# Fitting a helical minibinder to TDP-fucosamine acetyltransferase

This site on TDP-fucosamine acetyltransferase mixes oily side chains, exposed on β-strands, with polar and acidic groups close by. A binder had to cover the first kind without stripping water from the second and offering nothing in return. The starting design was a 64-residue minibinder with two helices at the interface. All structures and outcomes here came from computational prediction, and none was measured in an assay.

Target sequence: MIRKALDKDLNEVEEIYHQVLDYEAGSVGYTNWQKDLYPTKADAKKALMEGTLFVGEDETGRLYGSIILNHLQPKEYGNIPWKIVVEDDEVLVIHTLCIRPNCSGKGYGREFVAFAQAYAQKLKCKTIRLDTYEGNLPAIRLYSHLGYQLAGKCLFHFQHLIWETLVCMEKKVEN

Starting binder: GKTAEQVLRPARSLFELAVEQKGDKALKVLKEVHEYFRNIIKKNFPGYLPELEKIFQEYYKKLQ

Each candidate was made from, and compared with, the best design so far, called the parent. Substitutions always refer to the binder.

## 1. Lys22Tyr

Lys22, on the binder's first helix, had no steady contact with the target. With tyrosine in its place, the predicted result was a loss of binding. The candidate had no reliable docking position, so no contact could explain the decline. The starting design remained the parent.

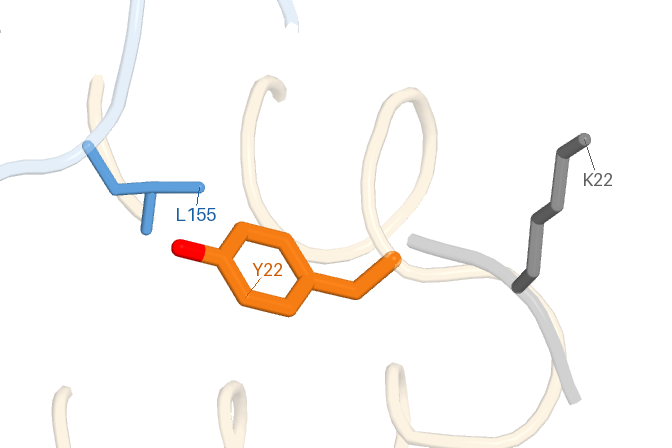
Lys22Tyr near target Leu155, binders superimposed, with the old side chain gray, the new one orange and target residues blue. The close-ups each come from a single predicted structure, whose polar contacts are dashed; a bond that most other predictions lack is treated as absent in the text.

## 2. Leu17Ile and Asn44Thr

Leu17, in the first helix, lay against target Lys153, Cys154, Leu155 and Thr165, while Asn44, in the second, made no lasting contact. Modelling placed the pair of substitutions far below the parent, with no trustworthy pose. Isoleucine branches closer to the backbone than leucine and may have fitted this patch poorly, though Thr44 could have contributed.

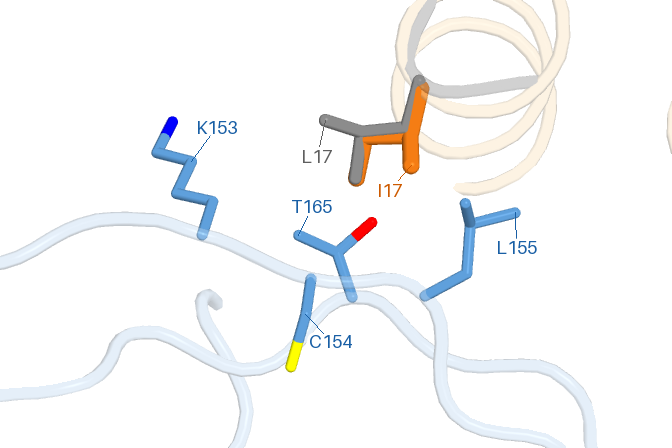
Leu17Ile beside target Lys153, Cys154, Leu155 and Thr165, binders superimposed.

## 3. Lys2Arg and Ala18Glu

Lys2, in the binder's opening loop, rested on target Tyr30, and Ala18, in the first helix, grazed target Leu155. Under these substitutions, predicted affinity fell sharply and the docking became uncertain. Arginine kept the positive charge, whereas glutamate brought a new charge beside a hydrophobic residue. That made Glu18 the likelier cause, although neither was tested alone.

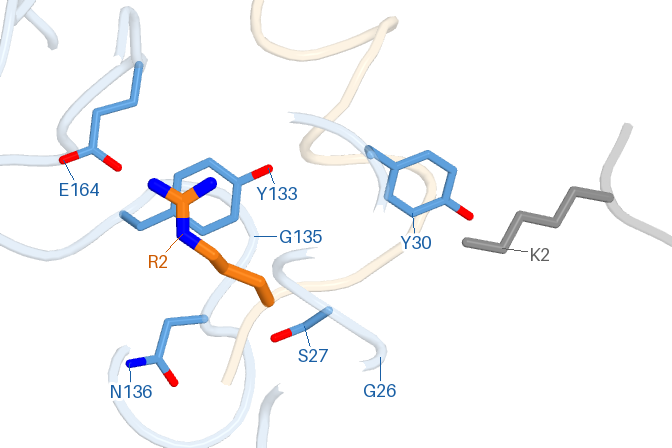
Lys2Arg near target Tyr30, Tyr133 and Glu164, binders superimposed.

## 4. Ser13Asp

Ser13, in the first helix, hydrogen-bonded to target Glu134 and Thr165. Giving the binder an aspartate here produced a large predicted loss of binding, and no dependable pose emerged. A serine hydroxyl can donate a hydrogen bond to glutamate. An ionized aspartate cannot, and probably repelled it instead.

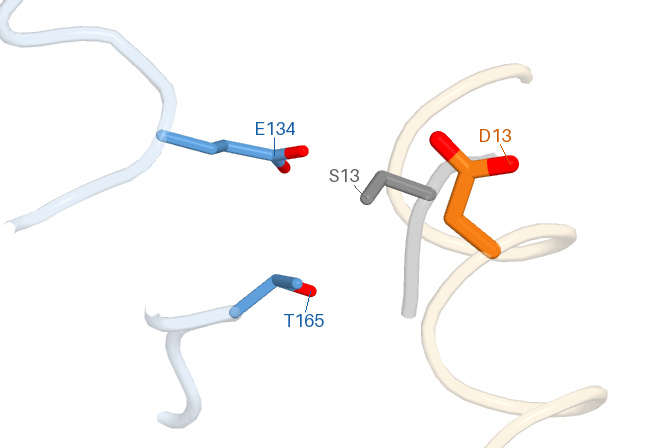
Ser13Asp with target Glu134 and Thr165.

## 5. Leu14Ser and Tyr36Thr

Leu14, in the first helix, packed against target Leu155, Trp163 and Glu164. Tyr36, in the second, covered target Ile162 and Trp163. The computed ranking put this candidate far behind the parent, without a settled binding mode. Two large side chains had become small polar ones, plausibly uncovering hydrophobic surface, but their separate effects were unknown.

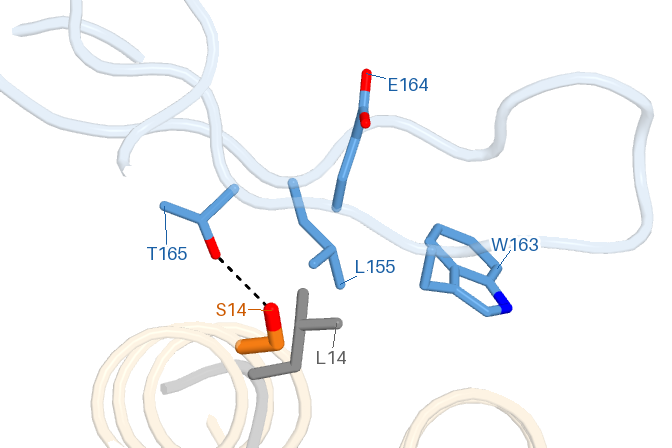
Leu14Ser with target Leu155, Trp163, Glu164 and Thr165.

## 6. Glu32Asp

Glu32, on the binder's second helix, leaned on target Trp163. With aspartate, predicted affinity stayed about the same. The shorter acid still reached the tryptophan, suggesting that the extra methylene mattered little. The parent kept Glu32.

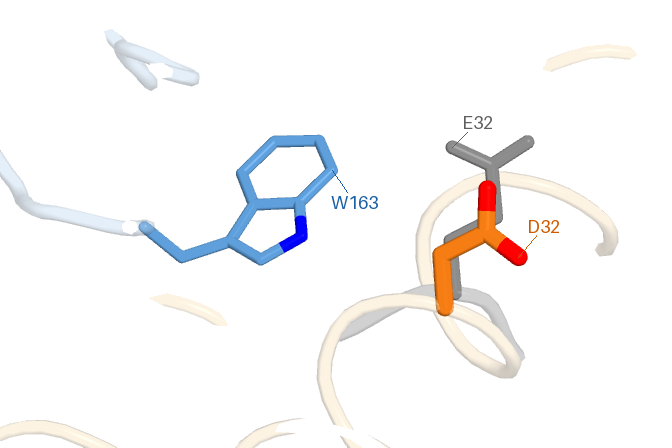
Glu32Asp beside target Trp163.

## 7. Tyr36Leu

This candidate changed only Tyr36, the binder's ring against target Ile162 and Trp163. The modelled result of leucine was a severe loss of binding, with no credible placement on the target. Hydrophobicity alone was apparently insufficient: the site may have needed tyrosine's flat ring, its reach or its hydroxyl.

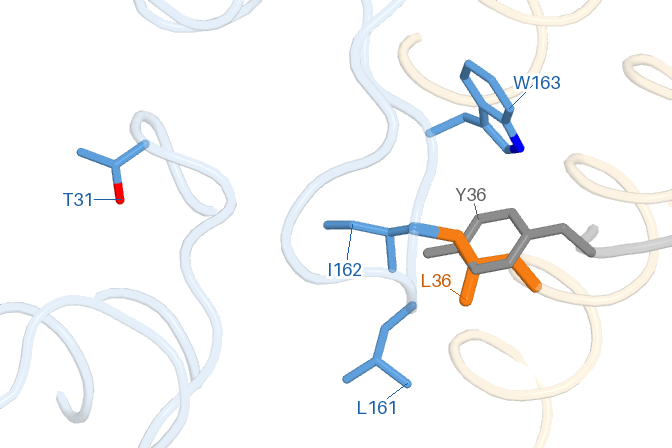
Tyr36Leu near target Leu161, Ile162 and Trp163.

## 8. Leu14Ala

Here binder Leu14, which touched target Leu155, Trp163 and Glu164, was trimmed to alanine. Prediction placed the candidate above the parent, and Ala14 was carried forward.

Alanine only brushed target Leu155 and Thr165, and binder Gln21 lost its packing against that leucine. An improvement with less contact suggested that Leu14 had crowded the interface. It also shifted suspicion in candidate 5 toward Thr36, although serine's polarity might have carried its own cost.

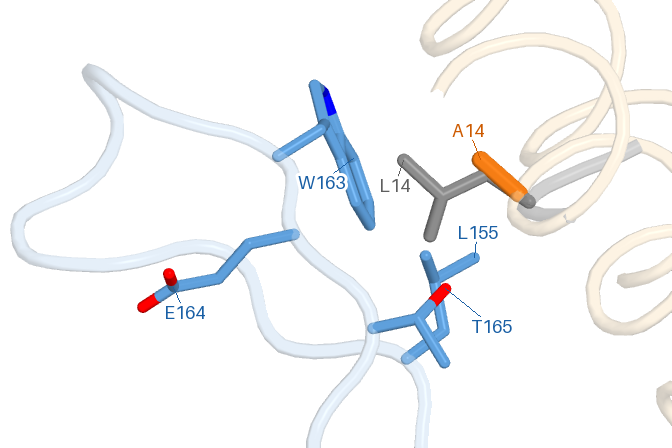
Leu14Ala with target Leu155, Trp163, Glu164 and Thr165.

## 9. Val33Leu and Tyr36Leu

Val33 and Tyr36, a turn apart on the second helix, both met target Trp163, and the tyrosine also touched target Ile162. With leucine at both, expected affinity dropped steeply and the pose was unresolved. Leu36 had already been damaging alone, so this showed only that enlarging residue 33 did not compensate.

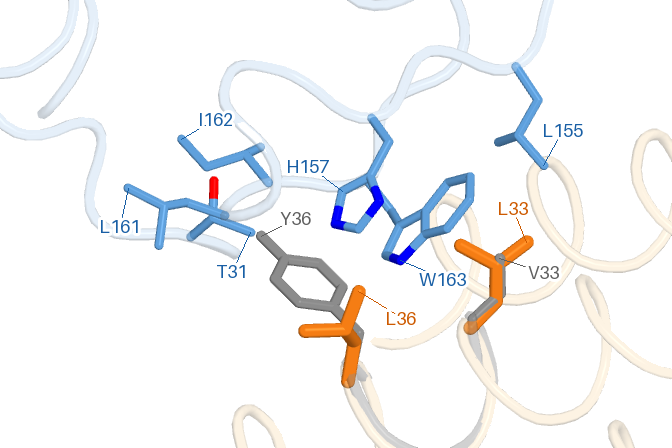
Val33Leu and Tyr36Leu near target Leu155, Ile162 and Trp163, binders superimposed.

## 10. Lys22Tyr and Leu27Pro

Neither Lys22, in the first helix, nor Leu27, in the second, made a persistent target contact. When the binder took on tyrosine and proline, the result was a predicted improvement in binding. Both entered the parent.

The binder shifted on the target. Tyr22 packed against target Leu155 and hydrogen-bonded to its backbone, while binder Gln21 gained backbone bonds to target Lys153 and Leu155. Strand backbones can offer unpaired polar groups to such side chains. Pro27 stayed out of contact. Since Tyr22 alone had lowered the prediction in candidate 1, its usefulness probably depended on Pro27, Ala14 or both.

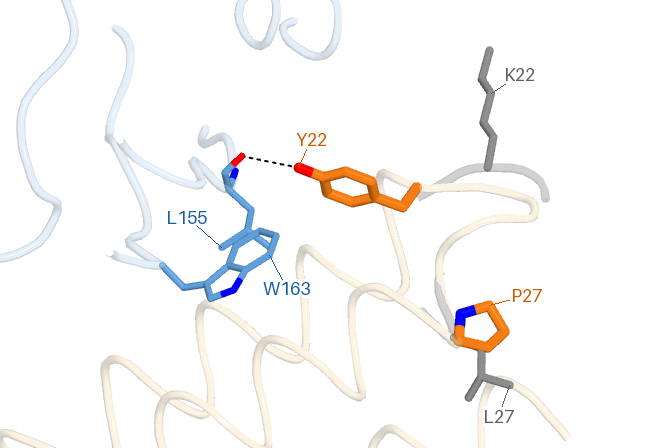
Lys22Tyr and Leu27Pro with target Leu155 and Trp163, binders superimposed.

## 11. Leu17Ile and Ala18Glu

Binder Leu17 still sat on target Lys153, Cys154, Leu155 and Thr165, with Ala18 at the edge of that leucine. The calculation ranked the double substitution far beneath the parent and found no convincing pose. Each change had now appeared in two poor candidates, never alone. Altered branching, a partly buried charge or both could have been responsible.

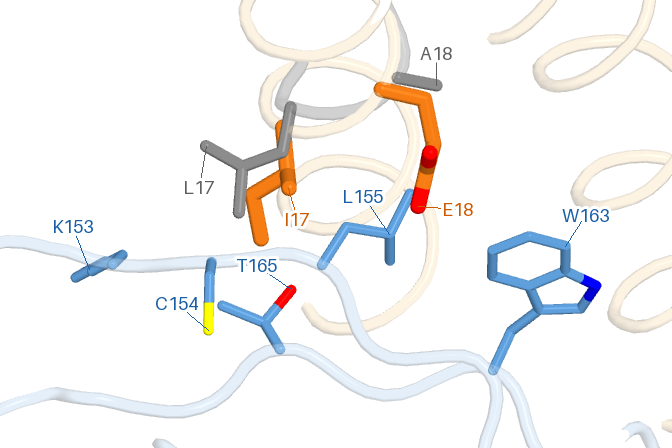
Leu17Ile and Ala18Glu near target Lys153, Cys154, Leu155 and Thr165, binders superimposed.

## 12. Phe37Leu

Phe37, in the second helix, made only glancing contact with target Trp163. Under leucine, predicted affinity moved far downward. Leu37 packed against target Tyr30 instead, which did little to explain so large a change. Perhaps the phenyl ring had supported the arrangement of the binder's own helices.

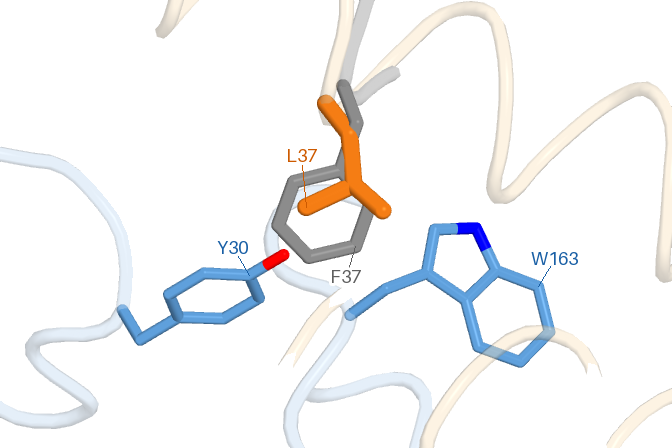
Phe37Leu with target Tyr30 and Trp163.

## 13. Pro10Glu

Pro10, within the first helix, lightly touched target Tyr133 and Glu134. With glutamate there, the binder was predicted to bind better, and this candidate became the parent.

Glu10 packed against target Tyr133 and hydrogen-bonded to it. Binder Lys2 gained bonds to target Asn32 and Tyr133, and binder Gln6 also bonded to that tyrosine, while binder Gln21 lost its bond to the target Leu155 backbone. The new network, perhaps helped by removing a proline from a helix, apparently outweighed the like charge of nearby target Glu134.

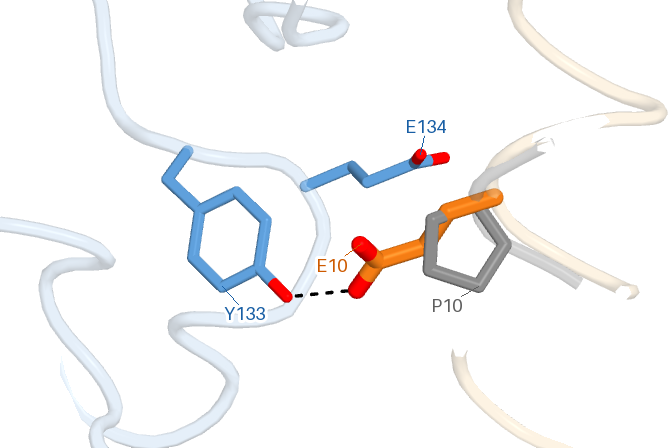
Pro10Glu with target Tyr133 and Glu134.

## 14. Glu10Asn and Tyr36Phe

Binder Glu10 bonded to and packed on target Tyr133, close to target Glu134, and binder Tyr36 lay on target Ile162 and Trp163. Modelling put asparagine and phenylalanine at these positions far below the parent.

Both new residues kept those packing partners, Asn10 kept a hydrogen bond, and the charge conflict disappeared, so the contacts did not account for the result. Glutamate's length or charge, or tyrosine's hydroxyl, may have mattered.

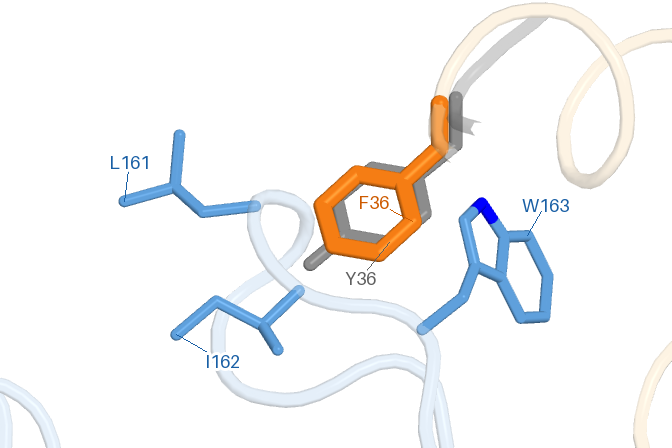
Tyr36Phe with target Leu161, Ile162 and Trp163.

## 15. Lys2Glu and Gln6Met

Binder Lys2 hydrogen-bonded to target Asn32 and Tyr133, and Gln6, early in the first helix, bonded to the same tyrosine. Under the two substitutions, computed affinity declined greatly. Glu2 held no steady contact, Met6 rested on target Tyr30, and binder Ser13 lost its bond to target Thr165. Dismantling the polar network was the likely cause, though the blame could not be divided.

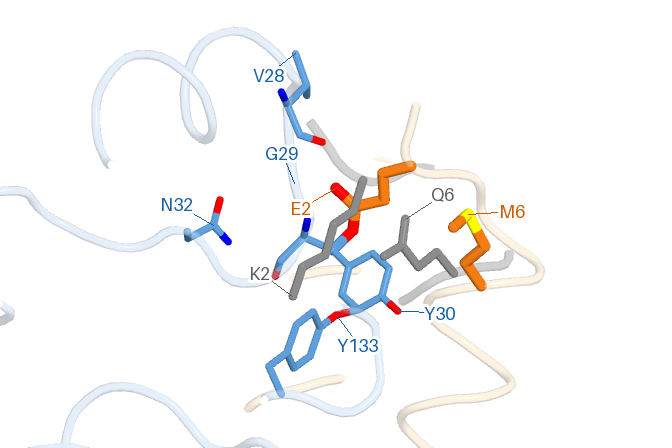
Lys2Glu and Gln6Met near target Tyr30, Asn32 and Tyr133.

## 16. Lys25Glu

Lys25, on the second helix, had no regular partner on the target. Reversing its charge gave essentially no change in predicted binding. Glu25 was equally uninvolved, as would fit a position facing solvent, and Lys25 was retained.

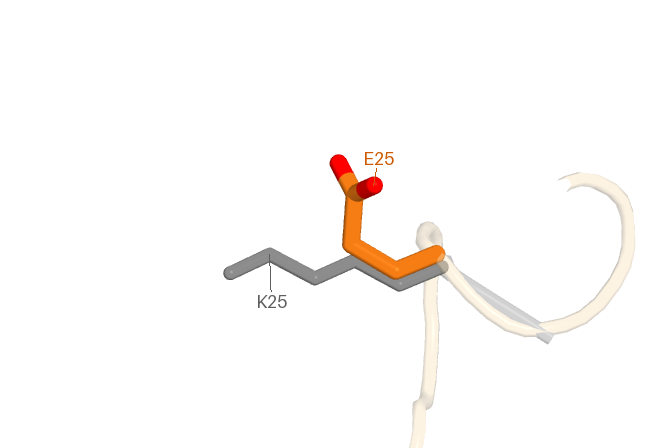
Lys25Glu, with no target residue near enough to be drawn.

## 17. Glu32Tyr and Phe37Ser

Binder Glu32 packed against target Trp163, which binder Phe37 just reached. The prediction placed this candidate far below the parent, with no secure docking position. Losing the ring at 37 was a plausible cause, given candidate 12, but a bulky tyrosine at 32 might also have crowded the tryptophan.

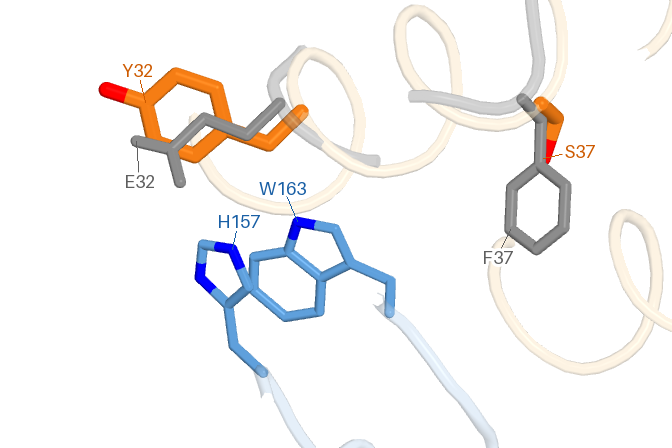
Glu32Tyr and Phe37Ser near target His157 and Trp163.

## 18. Ala14His

Binder Ala14 made only light contact with target Leu155 and Thr165. With histidine, expected affinity fell a long way.

His14 packed against target Leu155, Trp163, Glu164 and Thr165, hydrogen-bonding to the threonine and to the backbone of Trp163 and Glu164. However, binder Tyr22 lost its bond to the target Leu155 backbone. As with leucine, a large residue here seemed to gain local contacts at the expense of the overall fit.

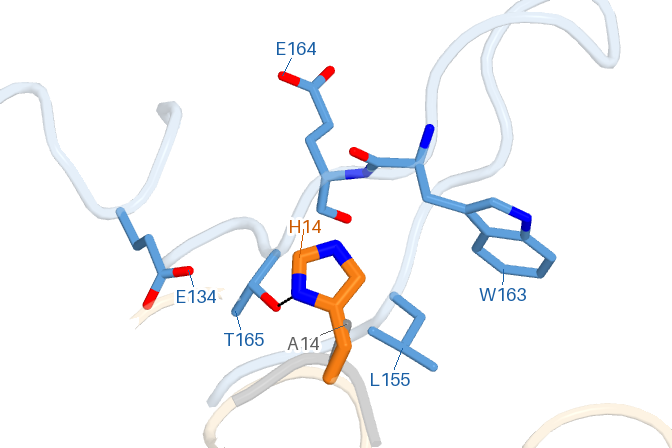
Ala14His with target Leu155, Trp163, Glu164 and Thr165.

## 19. Val19Ile and Phe45His

Val19, in the first helix, and Phe45, in a loop, had no sustained target contact. Adopting isoleucine and histidine brought a predicted improvement in binding, and both were kept.

Neither new residue engaged the target steadily, but binder Gln21 gained packing against target Cys154 and recovered its bond to the target Leu155 backbone. The effect was presumably indirect and could not be assigned to either substitution.

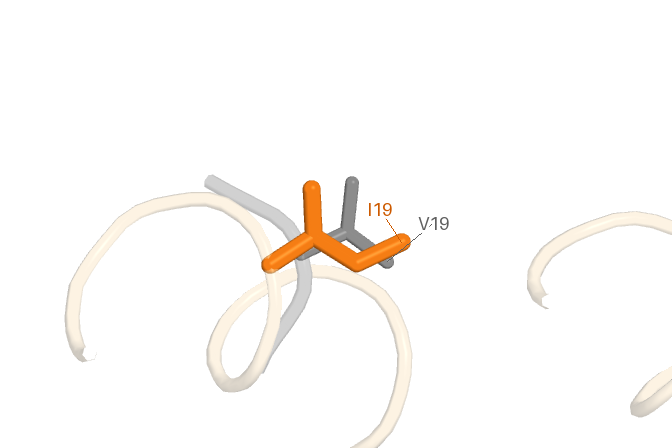
Val19Ile, with no target residue near enough to be drawn.

## What the predictions favored

The best design was candidate 19, with a confidently modelled interface and predicted binding far better than the start. It carried Pro10Glu, Leu14Ala, Val19Ile, Lys22Tyr, Leu27Pro and Phe45His.

Final binder: GKTAEQVLREARSAFELAIEQYGDKAPKVLKEVHEYFRNIIKKNHPGYLPELEKIFQEYYKKLQ

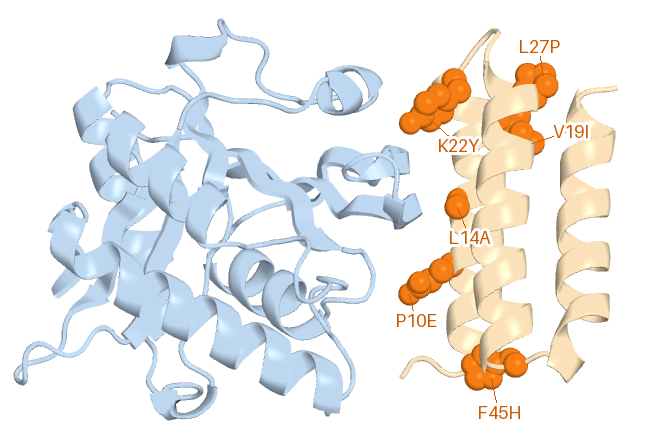
The final complex, with the target pale blue, the binder pale orange and side chains that differ from the start as orange spheres.

At one end of the site, the predictions favored hydrogen-bonding side chains: binder Lys2, Gln6 and Glu10 around target Tyr133, and Ser13 against target Thr165. Along target residues 153 to 155, they favored Leu17 for packing, with Gln21 and Tyr22 bonding to the backbone, the tyrosine only in the company of other substitutions. Target Trp163 was enclosed by binder Val29, Glu32, Val33 and Tyr36, with aspartate also tolerated at 32. Binder position 14 did best with a small alanine.

The predictions argued against aspartate at binder position 13, bulk at 14, and replacing the rings at 36 or 37 with leucine. From paired substitutions only, they also cautioned against isoleucine at 17, glutamate at 18, and giving up Lys2 and Gln6.